# Designing an antibody Fv against a Bacteroidota copper chaperone

The target is a copper chaperone from Bacteroidota: MDALPQKTVLIFKTNIKHHDDVSVVTPLLNQTHGIHQWNVATDDVDKVLRIETFQLQADEIINLINSAGYHCEEFLY

The starting Fv, numbered sequentially along each chain: VH: DVKLVESGGGLVKLGGSLKLSCAASGFAFGWIPMSWVRQTPEKRLELVAVIDPVGYEAYYPDTVKGRFTISRDNAQNTLYLQMSSLKSEDTALYYCARGPISKENGRYYWGQGTTLTVSS VL: DVVMTQTPLSLPVSLGDQASISCRSSQSLVDSKGNNYLHWYLQKPGQSPKLLIYKASNRASGVPDRFSGSGSGTDFTLKISRVEAEDLGVYFCSQTLQKPQTFGGGTKLEIK

Predicted complex (target, then binder):
């Protein structure tokens, strides 16, 4: 019990660019346990999806977004 | 369009200090991890610092750890690199980079770079 | 950190020649699905590096088909079938499988 859970920020390139696309992914992201906060920058050149989480891994988010029919790849940093 | 403009480079003596700045525009700066990458006179590229989108965590390779500090001001869309205890091997062209690169396509967005010369 | 080793460091060519550049990594860059996270960049004089090839063999948008990449695991090759003047500059490989991203030492393609 020596450390608190550490919040991490996962960043993804997507093709979520129109408000209709955001409407498709919004309930999926809102329903996902472990997502503390999320945002999509649809006017960004890479349509960045930002996820704050304590324990989710990038592959879990990629699979979720891919299941909705969208491209999702991790920004490595 | 993604635009990154570095400034603050110059000539510094061994053991000296210098702070670099990078003005960013054309993207959601506060949502993106940012990096400093340097290019030596021999043209080698080396990542020297990465900072998360909010500025809580940073990564440094051992060559600069303890001497360099990356920071960001998301209200001003500005990235910084504070350098101290400078050595001759720190002489390089320093790029501000929108990173991370995509794992899948390796794409960077780079500024033009600002030059640091460390003289004896 | 994953060490990336490029050879040669300098590659003098005549225009129209084929050029071949090698990149070797200290660790495998292939994932469990067979994808190779090795990328190639060209830095023309006075410019920042630009992506040429991603995931070992895929050309980035706008890259001419005289550029091709091959290899898997730890050994990768970039080939230019007929070198043109606009191809001159420094070529880098880079890996994105393991954090942090690391770069090869660069290969300067120059006229004989």
């Amino acid at each position: 019990m020596d450390a608190l859970p550490q919040k991490t920020v996962l960043i993804f390139k997507t093709n979520i660019k129109h408000h209709d696309d955001v409407s498709v992914v919004t309930p999926l992201l809102n329903q996902t346990h472990g997502i503390h906060q999320w945002n999509v920058a649809t006017d960004d050149v890479d349509k960045v999806l930002r996820i704050e989480t304590f324990q989710l891994q990038a592959d879990e988010i990629i699979n979720l977004i891919n299941s909705a029919g969208y491209h999702c790849e991790e920004f490595l940093y | 369009d993604v635009k990154l403009v570095e400034s603050g480079g110059g000539l510094v003596k061994l053991g000296g200090s210098l702070k670099l700045s990078c003005a960013a525009s054309g993207f959601a700066f506060g949502w993106i991890p940012m990096s400093w990458v340097r290019q030596t006179p021999e043209k080698r590229l080396e990542l020297v610092a990465v900072i998360d989108p909010v500025g809580y965590e940073a990564y440094y390779p051992d060559t600069v750890k303890g001497r360099f500090t990356i920071s960001r001001d998301n209200a001003q869309n500005t990235l910084y690199l504070q350098m101290s205890s400078l050595k001759s091997e720190d002489t390089a062209l320093y790029y501000c980079a929108r990173g991370p690169i995509s794992k899948e396509n390796g794409r960077y967005y780079w500024g033009q770079g600002t030059t640091l010369t460390v003289s004896s | 950190d994953v060490v990336m080793t490029q050879t040669p460091l300098s590659l003098p060519v005549s225009l129209g020649d084929q050029a071949s550049i090698s990149c070797r990594s200290s660790q495998s860059l292939v994932d469990s699905k067979g994808n190779n996270y090795l990328h190639w960049y060209l830095q023309k004089p006075g410019q920042s590096p630009k992506l040429l090839i991603y995931k070992a063999s895929n050309r980035a948008s706008g890259v001419p088909d005289r550029f091709s990449g091959s290899g898997s695991g730890t050994d990768f090759t970039l080939k230019i079938s007929r070198v043109e003047a606009e191809d001159l500059g420094v070529y880098f490989c880079s890996q994105t499988l393991q954090k942090p991203q690391t770069f090869g030492g660069g290969t300067k393609l120059e006229i004989k």

All structures and binding effects here, however plausible, are computed rather than measured.

## Step 1: VH Trp31 to Phe

Trp31 sits in CDR-H1, with unknown contacts because the starting design cannot be placed reliably. Against the target, the Phe variant is predicted to perform better and becomes the baseline. Phe31 nestles against target Asn39, Val40, Ala41, Val48 and Arg50. This strand surface probably fits the smaller ring more easily.

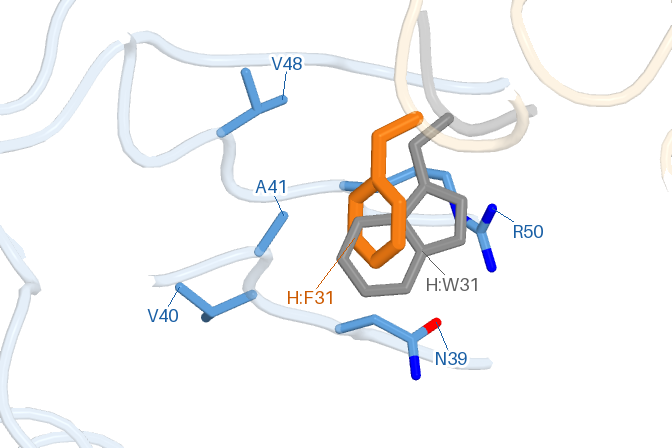
VH Trp31 (old, gray) to Phe (new, orange), with target Asn39, Val40, Ala41, Val48 and Arg50 in blue. Dashes in these pictures mark polar contacts in a single prediction; the discussion ignores those that don't recur across predictions.

## Step 2: VH Phe31 to Thr

This substitution replaces the ring lying on that patch. With Thr, predicted binding comes out weaker than the baseline's. No dependable pose remains, suggesting that a short, polar side chain cannot cover enough of the surface.

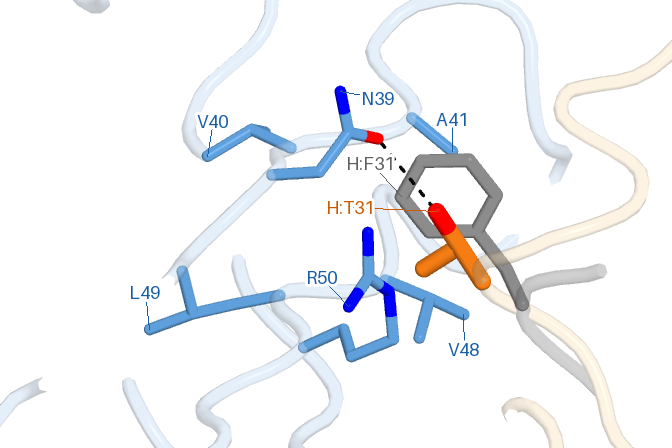
VH Phe31 to Thr, beside target Asn39, Ala41, Val48 and Arg50.

## Step 3: VH Val54 to Ser

Val54, in CDR-H2, rests against target Val9 and Arg50. After the substitution, modelled binding is worse than the baseline's. The pose becomes uncertain, perhaps because serine offers these neighbours too little nonpolar surface.

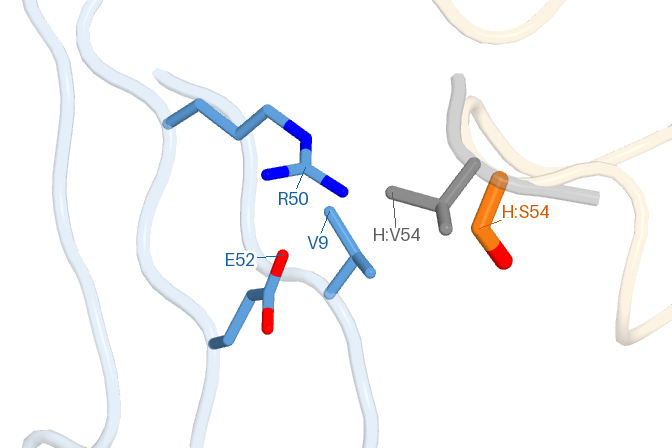
VH Val54 to Ser, near target Val9, Arg50 and Glu52.

## Step 4: VH Pro53 to Met and Pro100 to Met

Pro53 in CDR-H2 touches target Val9 and Ile11, while Pro100 in CDR-H3 touches target Ile11 and Phe75. The variant's predicted affinity is lower than the baseline's, and its placement is unreliable. Methionine is nonpolar but long and flexible, so either loop may lose a shape that proline maintains.

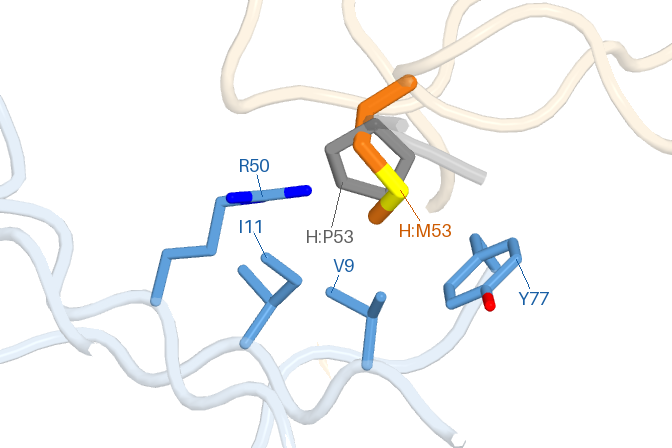
VH Pro53 to Met, near target Val9, Ile11, Arg50 and Tyr77.

## Step 5: VH Ser102 to Gly

Ser102, in CDR-H3, lies against target Phe75. Carrying Gly, the Fv is predicted to be a weaker binder than the baseline. Gly102 only grazes target Glu73, Glu74 and Phe75, and VH Ile101 replaces VH Pro100 against that ring. Glycine may loosen the loop as well as remove packing.

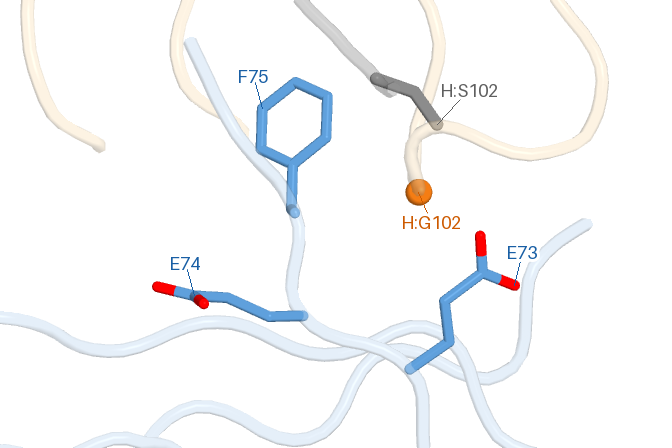
VH Ser102 to Gly, with the old binder laid onto the new pose near target Glu73, Glu74 and Phe75.

## Step 6: VH Asp52 to Glu and Tyr56 to Glu

In CDR-H2, Asp52 contacts target Val9 and Tyr77. Tyr56 lies along target Lys7, Val9 and Glu52, hydrogen-bonding to the charged pair. The variant is a far weaker predicted hit than the baseline, with no clear pose. Crowding at VH 52 or repulsion between VH Glu56 and target Glu52 could be responsible.

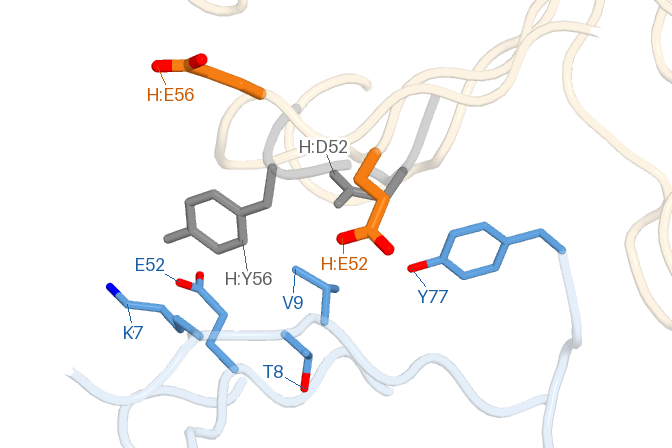
VH Asp52 to Glu and Tyr56 to Glu, laid onto the earlier pose near target Lys7, Val9, Glu52 and Tyr77.

## Step 7: VH Val50 to Gly

Val50, in CDR-H2, just brushes target Tyr77. The Gly variant is predicted to perform worse than the baseline. Gly50 makes no lasting target contact, although VL Lys33 gains a salt bridge to target Asp59. These contacts do not explain the decline; valine may support the binder's own structure.

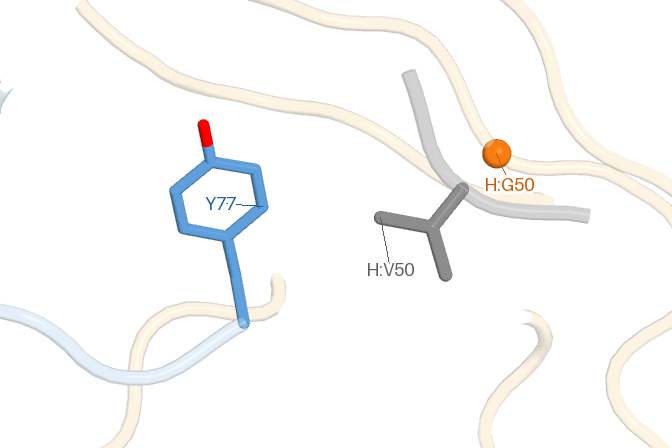
VH Val50 to Gly, near target Tyr77.

## Step 8: VH Gly30 to Gln, Ile32 to His, Asp52 to Leu and Val54 to Leu

In CDR-H1, Gly30 makes a backbone hydrogen bond to target Arg50, and Ile32 skims target Val48. Asp52 meets target Val9 and Tyr77, and Val54 meets target Val9 and Arg50. With these substitutions, computed binding comes out far weaker than the baseline's. The Fv no longer settles into a definite position. Added bulk may crowd the interface, but no single substitution can be blamed.

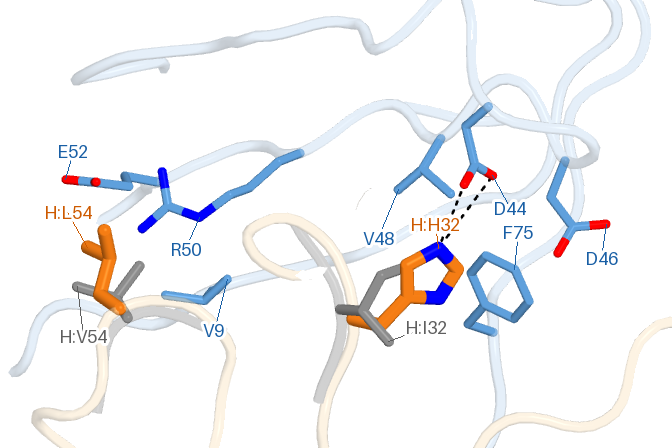
VH Val54 to Leu and Ile32 to His, near target Val9, Asp44, Asp46, Val48 and Arg50.

## Step 9: VH Pro33 to Glu, Glu57 to Ser, Ile101 to Thr and Ser102 to Arg

Pro33 in CDR-H1 touches target Ile11 and Tyr77, and Glu57 in CDR-H2 hydrogen-bonds to target Gln6. Ile101 pairs backbone to backbone with target Leu76, while Ser102 meets target Phe75. Predicted binding is far worse than the baseline's, and no trustworthy pose emerges. Placing charges against nonpolar residues is one possible cause among several.

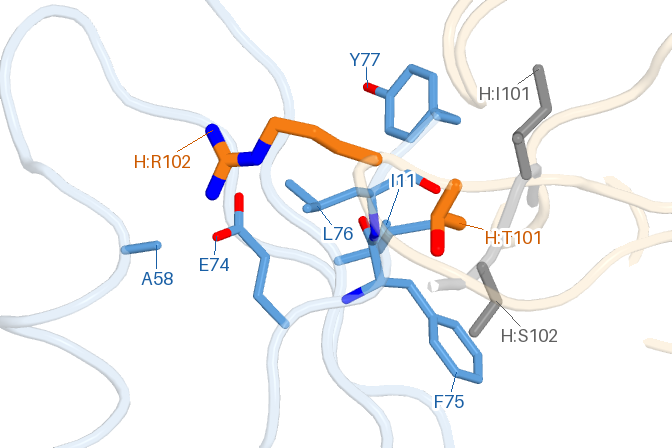
VH Ser102 to Arg and Ile101 to Thr, laid onto the earlier pose near target Phe75, Leu76 and Tyr77.

## Step 10: VH Glu57 to Gln and Ile101 to Phe

These residues hydrogen-bond to target Gln6 and the backbone of target Leu76, respectively. The variant's predicted affinity is far higher than the baseline's, and both substitutions carry forward.

Gln57 lies against target Gln6 and hydrogen-bonds to the backbone of target Lys7. Phe101 takes over from VH Pro100 against target Phe75, and the backbone bond to target Leu76 passes to VH Ser102. An amide can donate a hydrogen bond where a carboxylate cannot, and aromatic rings pack well together. Either effect could drive the gain.

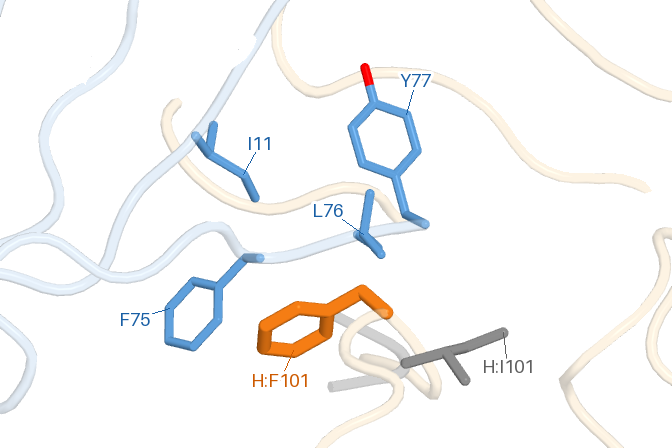
VH Ile101 to Phe, near target Ile11, Phe75, Leu76 and Tyr77.

## Step 11: VH Asp52 to Glu, Phe101 to Tyr and Ser102 to Asp; VL Lys99 to Leu

The three VH residues contact target Val9 and Tyr77, target Phe75, and the target Leu76 backbone, respectively. VL Lys99, in CDR-L3, leans on target Tyr77 and hydrogen-bonds to its backbone. This Fv is expected to be a far weaker binder than the baseline, and its pose is unresolved. Leucine cannot supply lysine's side-chain hydrogen bond, and Asp52 to Glu again accompanies a large decline, but neither is tested alone.

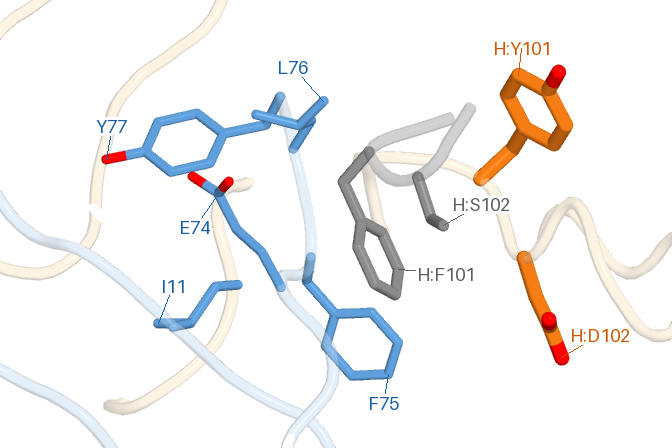
VH Phe101 to Tyr and Ser102 to Asp, laid onto the earlier pose near target Glu74, Phe75, Leu76 and Tyr77.

## Step 12: VH Gly30 to Ala and Gln57 to Leu

Gly30's backbone bonds to target Arg50, while Gln57 engages target Gln6 and the target Lys7 backbone. The variant is a far weaker predicted hit than the baseline.

Ala30 keeps its bond, but Leu57 only grazes target Gln6. Elsewhere, VH Asp52 leaves target Val9, and VH Ser102 trades target Leu76 for a hydrogen bond to target Glu73. VH Val50 and Pro53 gain packing on target Tyr77 and Ile11, respectively. Losing the amide is a plausible cause, though it is not isolated.

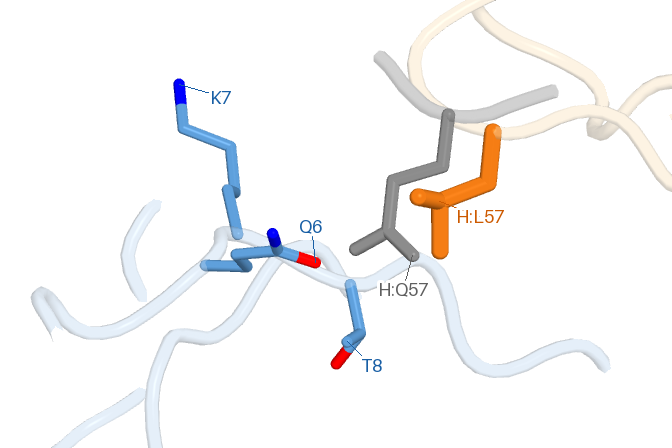
VH Gln57 to Leu, near target Gln6, Lys7 and Thr8.

## Step 13: VH Phe31 to Trp, Gln57 to Glu, Phe101 to Ile and Lys103 to Gln

Phe31 covers the patch around target Val48, and Gln57 meets target Gln6 and Lys7. In CDR-H3, Phe101 and Lys103 touch target Phe75 and Leu76, respectively. The variant is predicted to perform far worse than the baseline and cannot be placed with confidence. Three substitutions restore starting residues, which probably accounts for the result and obscures any effect of Gln103.

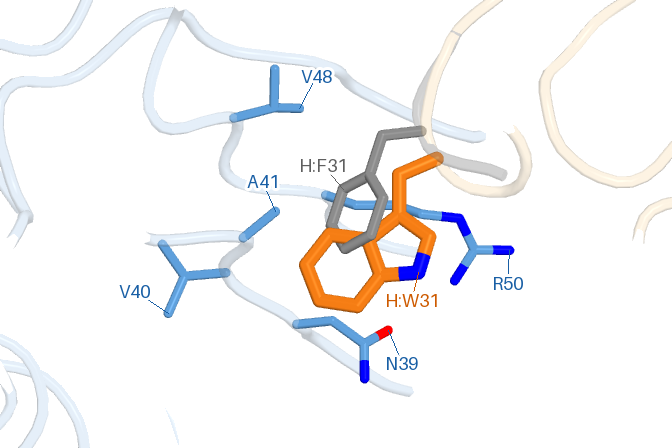
VH Phe31 to Trp, beside target Asn39, Val40, Ala41, Val48 and Arg50.

## Step 14: VH Ile32 to Arg

Ile32 makes only glancing contact with target Val48. With Arg, modelled binding comes out stronger, and this becomes the baseline. Arg32 forms salt bridges with target Asp44 and Asp46, and VH Pro53 gains contact with target Ile11. A long, positive side chain apparently reaches an acidic loop that isoleucine leaves unused.

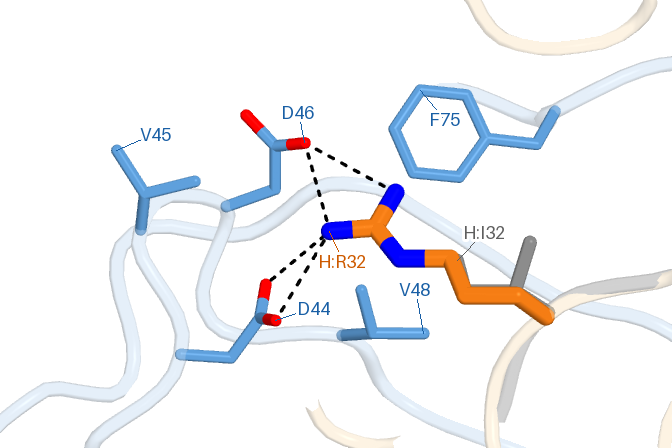
VH Ile32 to Arg, near target Asp44, Asp46 and Val48.

## Step 15: VH Gly30 to Asp, Asn105 to Thr and Tyr108 to Gly; VL Lys99 to Arg

Gly30 bonds through its backbone to target Arg50, while Asn105 and Tyr108 in CDR-H3 have no persistent target contacts. VL Lys99 packs against target Tyr77 and bonds to its backbone. Predicted binding is better than the baseline's, so all four carry forward.

Asp30 keeps the backbone bond and adds a salt bridge to target Arg50. Thr105 skims target Val45 and Asp46, Gly108 stays clear, and VL Arg99 retains the hydrogen bond without the packing. VH Ser102 gains a hydrogen bond to target Asp46 and contact with target Phe75, while VH Pro100 replaces VH Pro53 at target Ile11. The new charge pair may help, but credit belongs to the group.

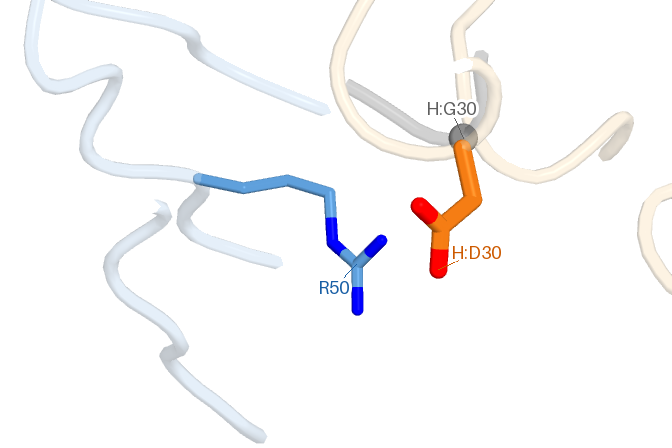
VH Gly30 to Asp, beside target Arg50.

## Step 16: VH Tyr56 to Arg

Tyr56 spans target Lys7, Val9 and Glu52, hydrogen-bonding to the lysine and glutamate. The variant's predicted affinity is far lower than the baseline's. Arg56 makes a salt bridge with target Glu52 but presses its positive charge against target Lys7. VH Val54 loses target Val9 and Glu52, and VH Gln57 loses its hydrogen bond. Repulsion probably unsettles the loop.

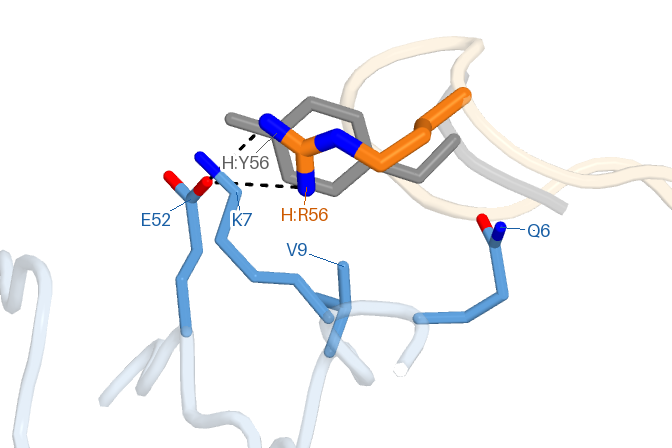
VH Tyr56 to Arg, near target Lys7, Val9 and Glu52.

## Step 17: VH Tyr56 to Gly

This substitution removes the side chain spanning those same target residues. Carrying Gly, the Fv is expected to bind about as well as the baseline, which stays unchanged. Gly56 has no stable target contact, and VH Val54 loses target Val9. Tyrosine's contacts therefore seem dispensable, which suggests that arginine's penalty comes from what it introduces.

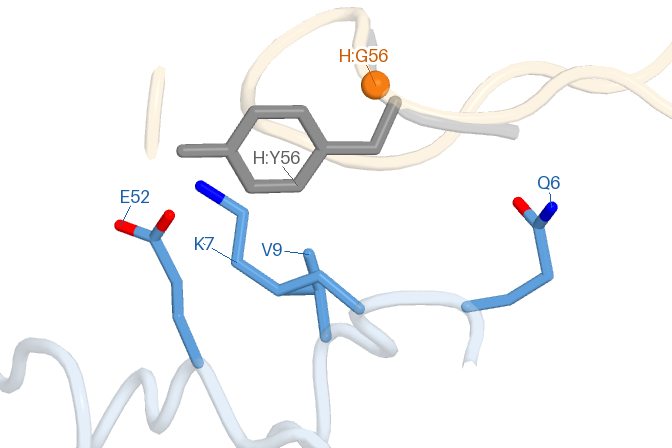
VH Tyr56 to Gly, near target Lys7, Val9 and Glu52.

## The final design

The best design comes from step 15. It has a confidently modelled interface and far better predicted binding than the start. It carries VH Asp30, Phe31, Arg32, Gln57, Phe101, Thr105 and Gly108, with VL Arg99.

Its sequence is: VH: DVKLVESGGGLVKLGGSLKLSCAASGFAFDFRPMSWVRQTPEKRLELVAVIDPVGYQAYYPDTVKGRFTISRDNAQNTLYLQMSSLKSEDTALYYCARGPFSKETGRGYWGQGTTLTVSS VL: DVVMTQTPLSLPVSLGDQASISCRSSQSLVDSKGNNYLHWYLQKPGQSPKLLIYKASNRASGVPDRFSGSGSGTDFTLKISRVEAEDLGVYFCSQTLQRPQTFGGGTKLEIK

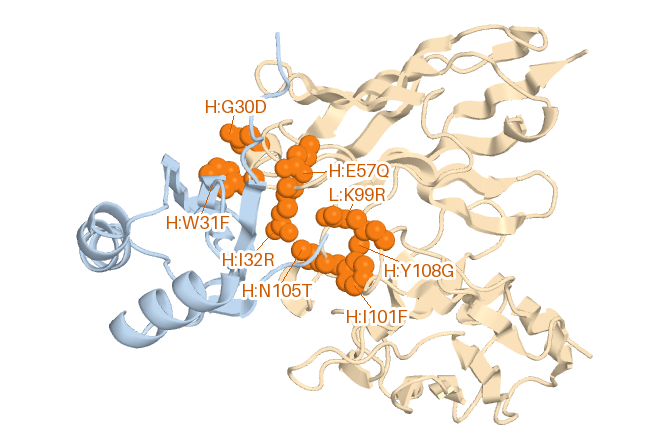
The final complex, with the target pale blue, the binder pale orange and side chains that differ from the start as orange spheres.

## What this target wants from a binder

The predictions favor nonpolar packing on the target's strands. VH 31 prefers Phe to Trp or Thr, and VH 54 prefers Val to Ser. Prolines at VH 33, 53 and 100 cover target Val9, Ile11, Phe75 and Tyr77, though none is tested alone.

They also favor matched charges: VH Arg32 at target Asp44 and Asp46 and, less certainly, VH Asp30 at target Arg50. The final model further pairs VH Glu104, VL Lys33 and VL Lys55 with target Lys13, Asp59 and Glu73, respectively. Hydrogen-bond donors at VH 57 and VL 99 suit the target's backbone. VH Gln57 and Phe101 are favored as a pair, although Phe101 is not among the final model's main contacts.

The predictions argue against glycine at VH 50 or 102, and against charge at VH 56, which faces both target Lys7 and Glu52. VH Asp52 is best kept, since every variant replacing it fares far worse, albeit always alongside other substitutions.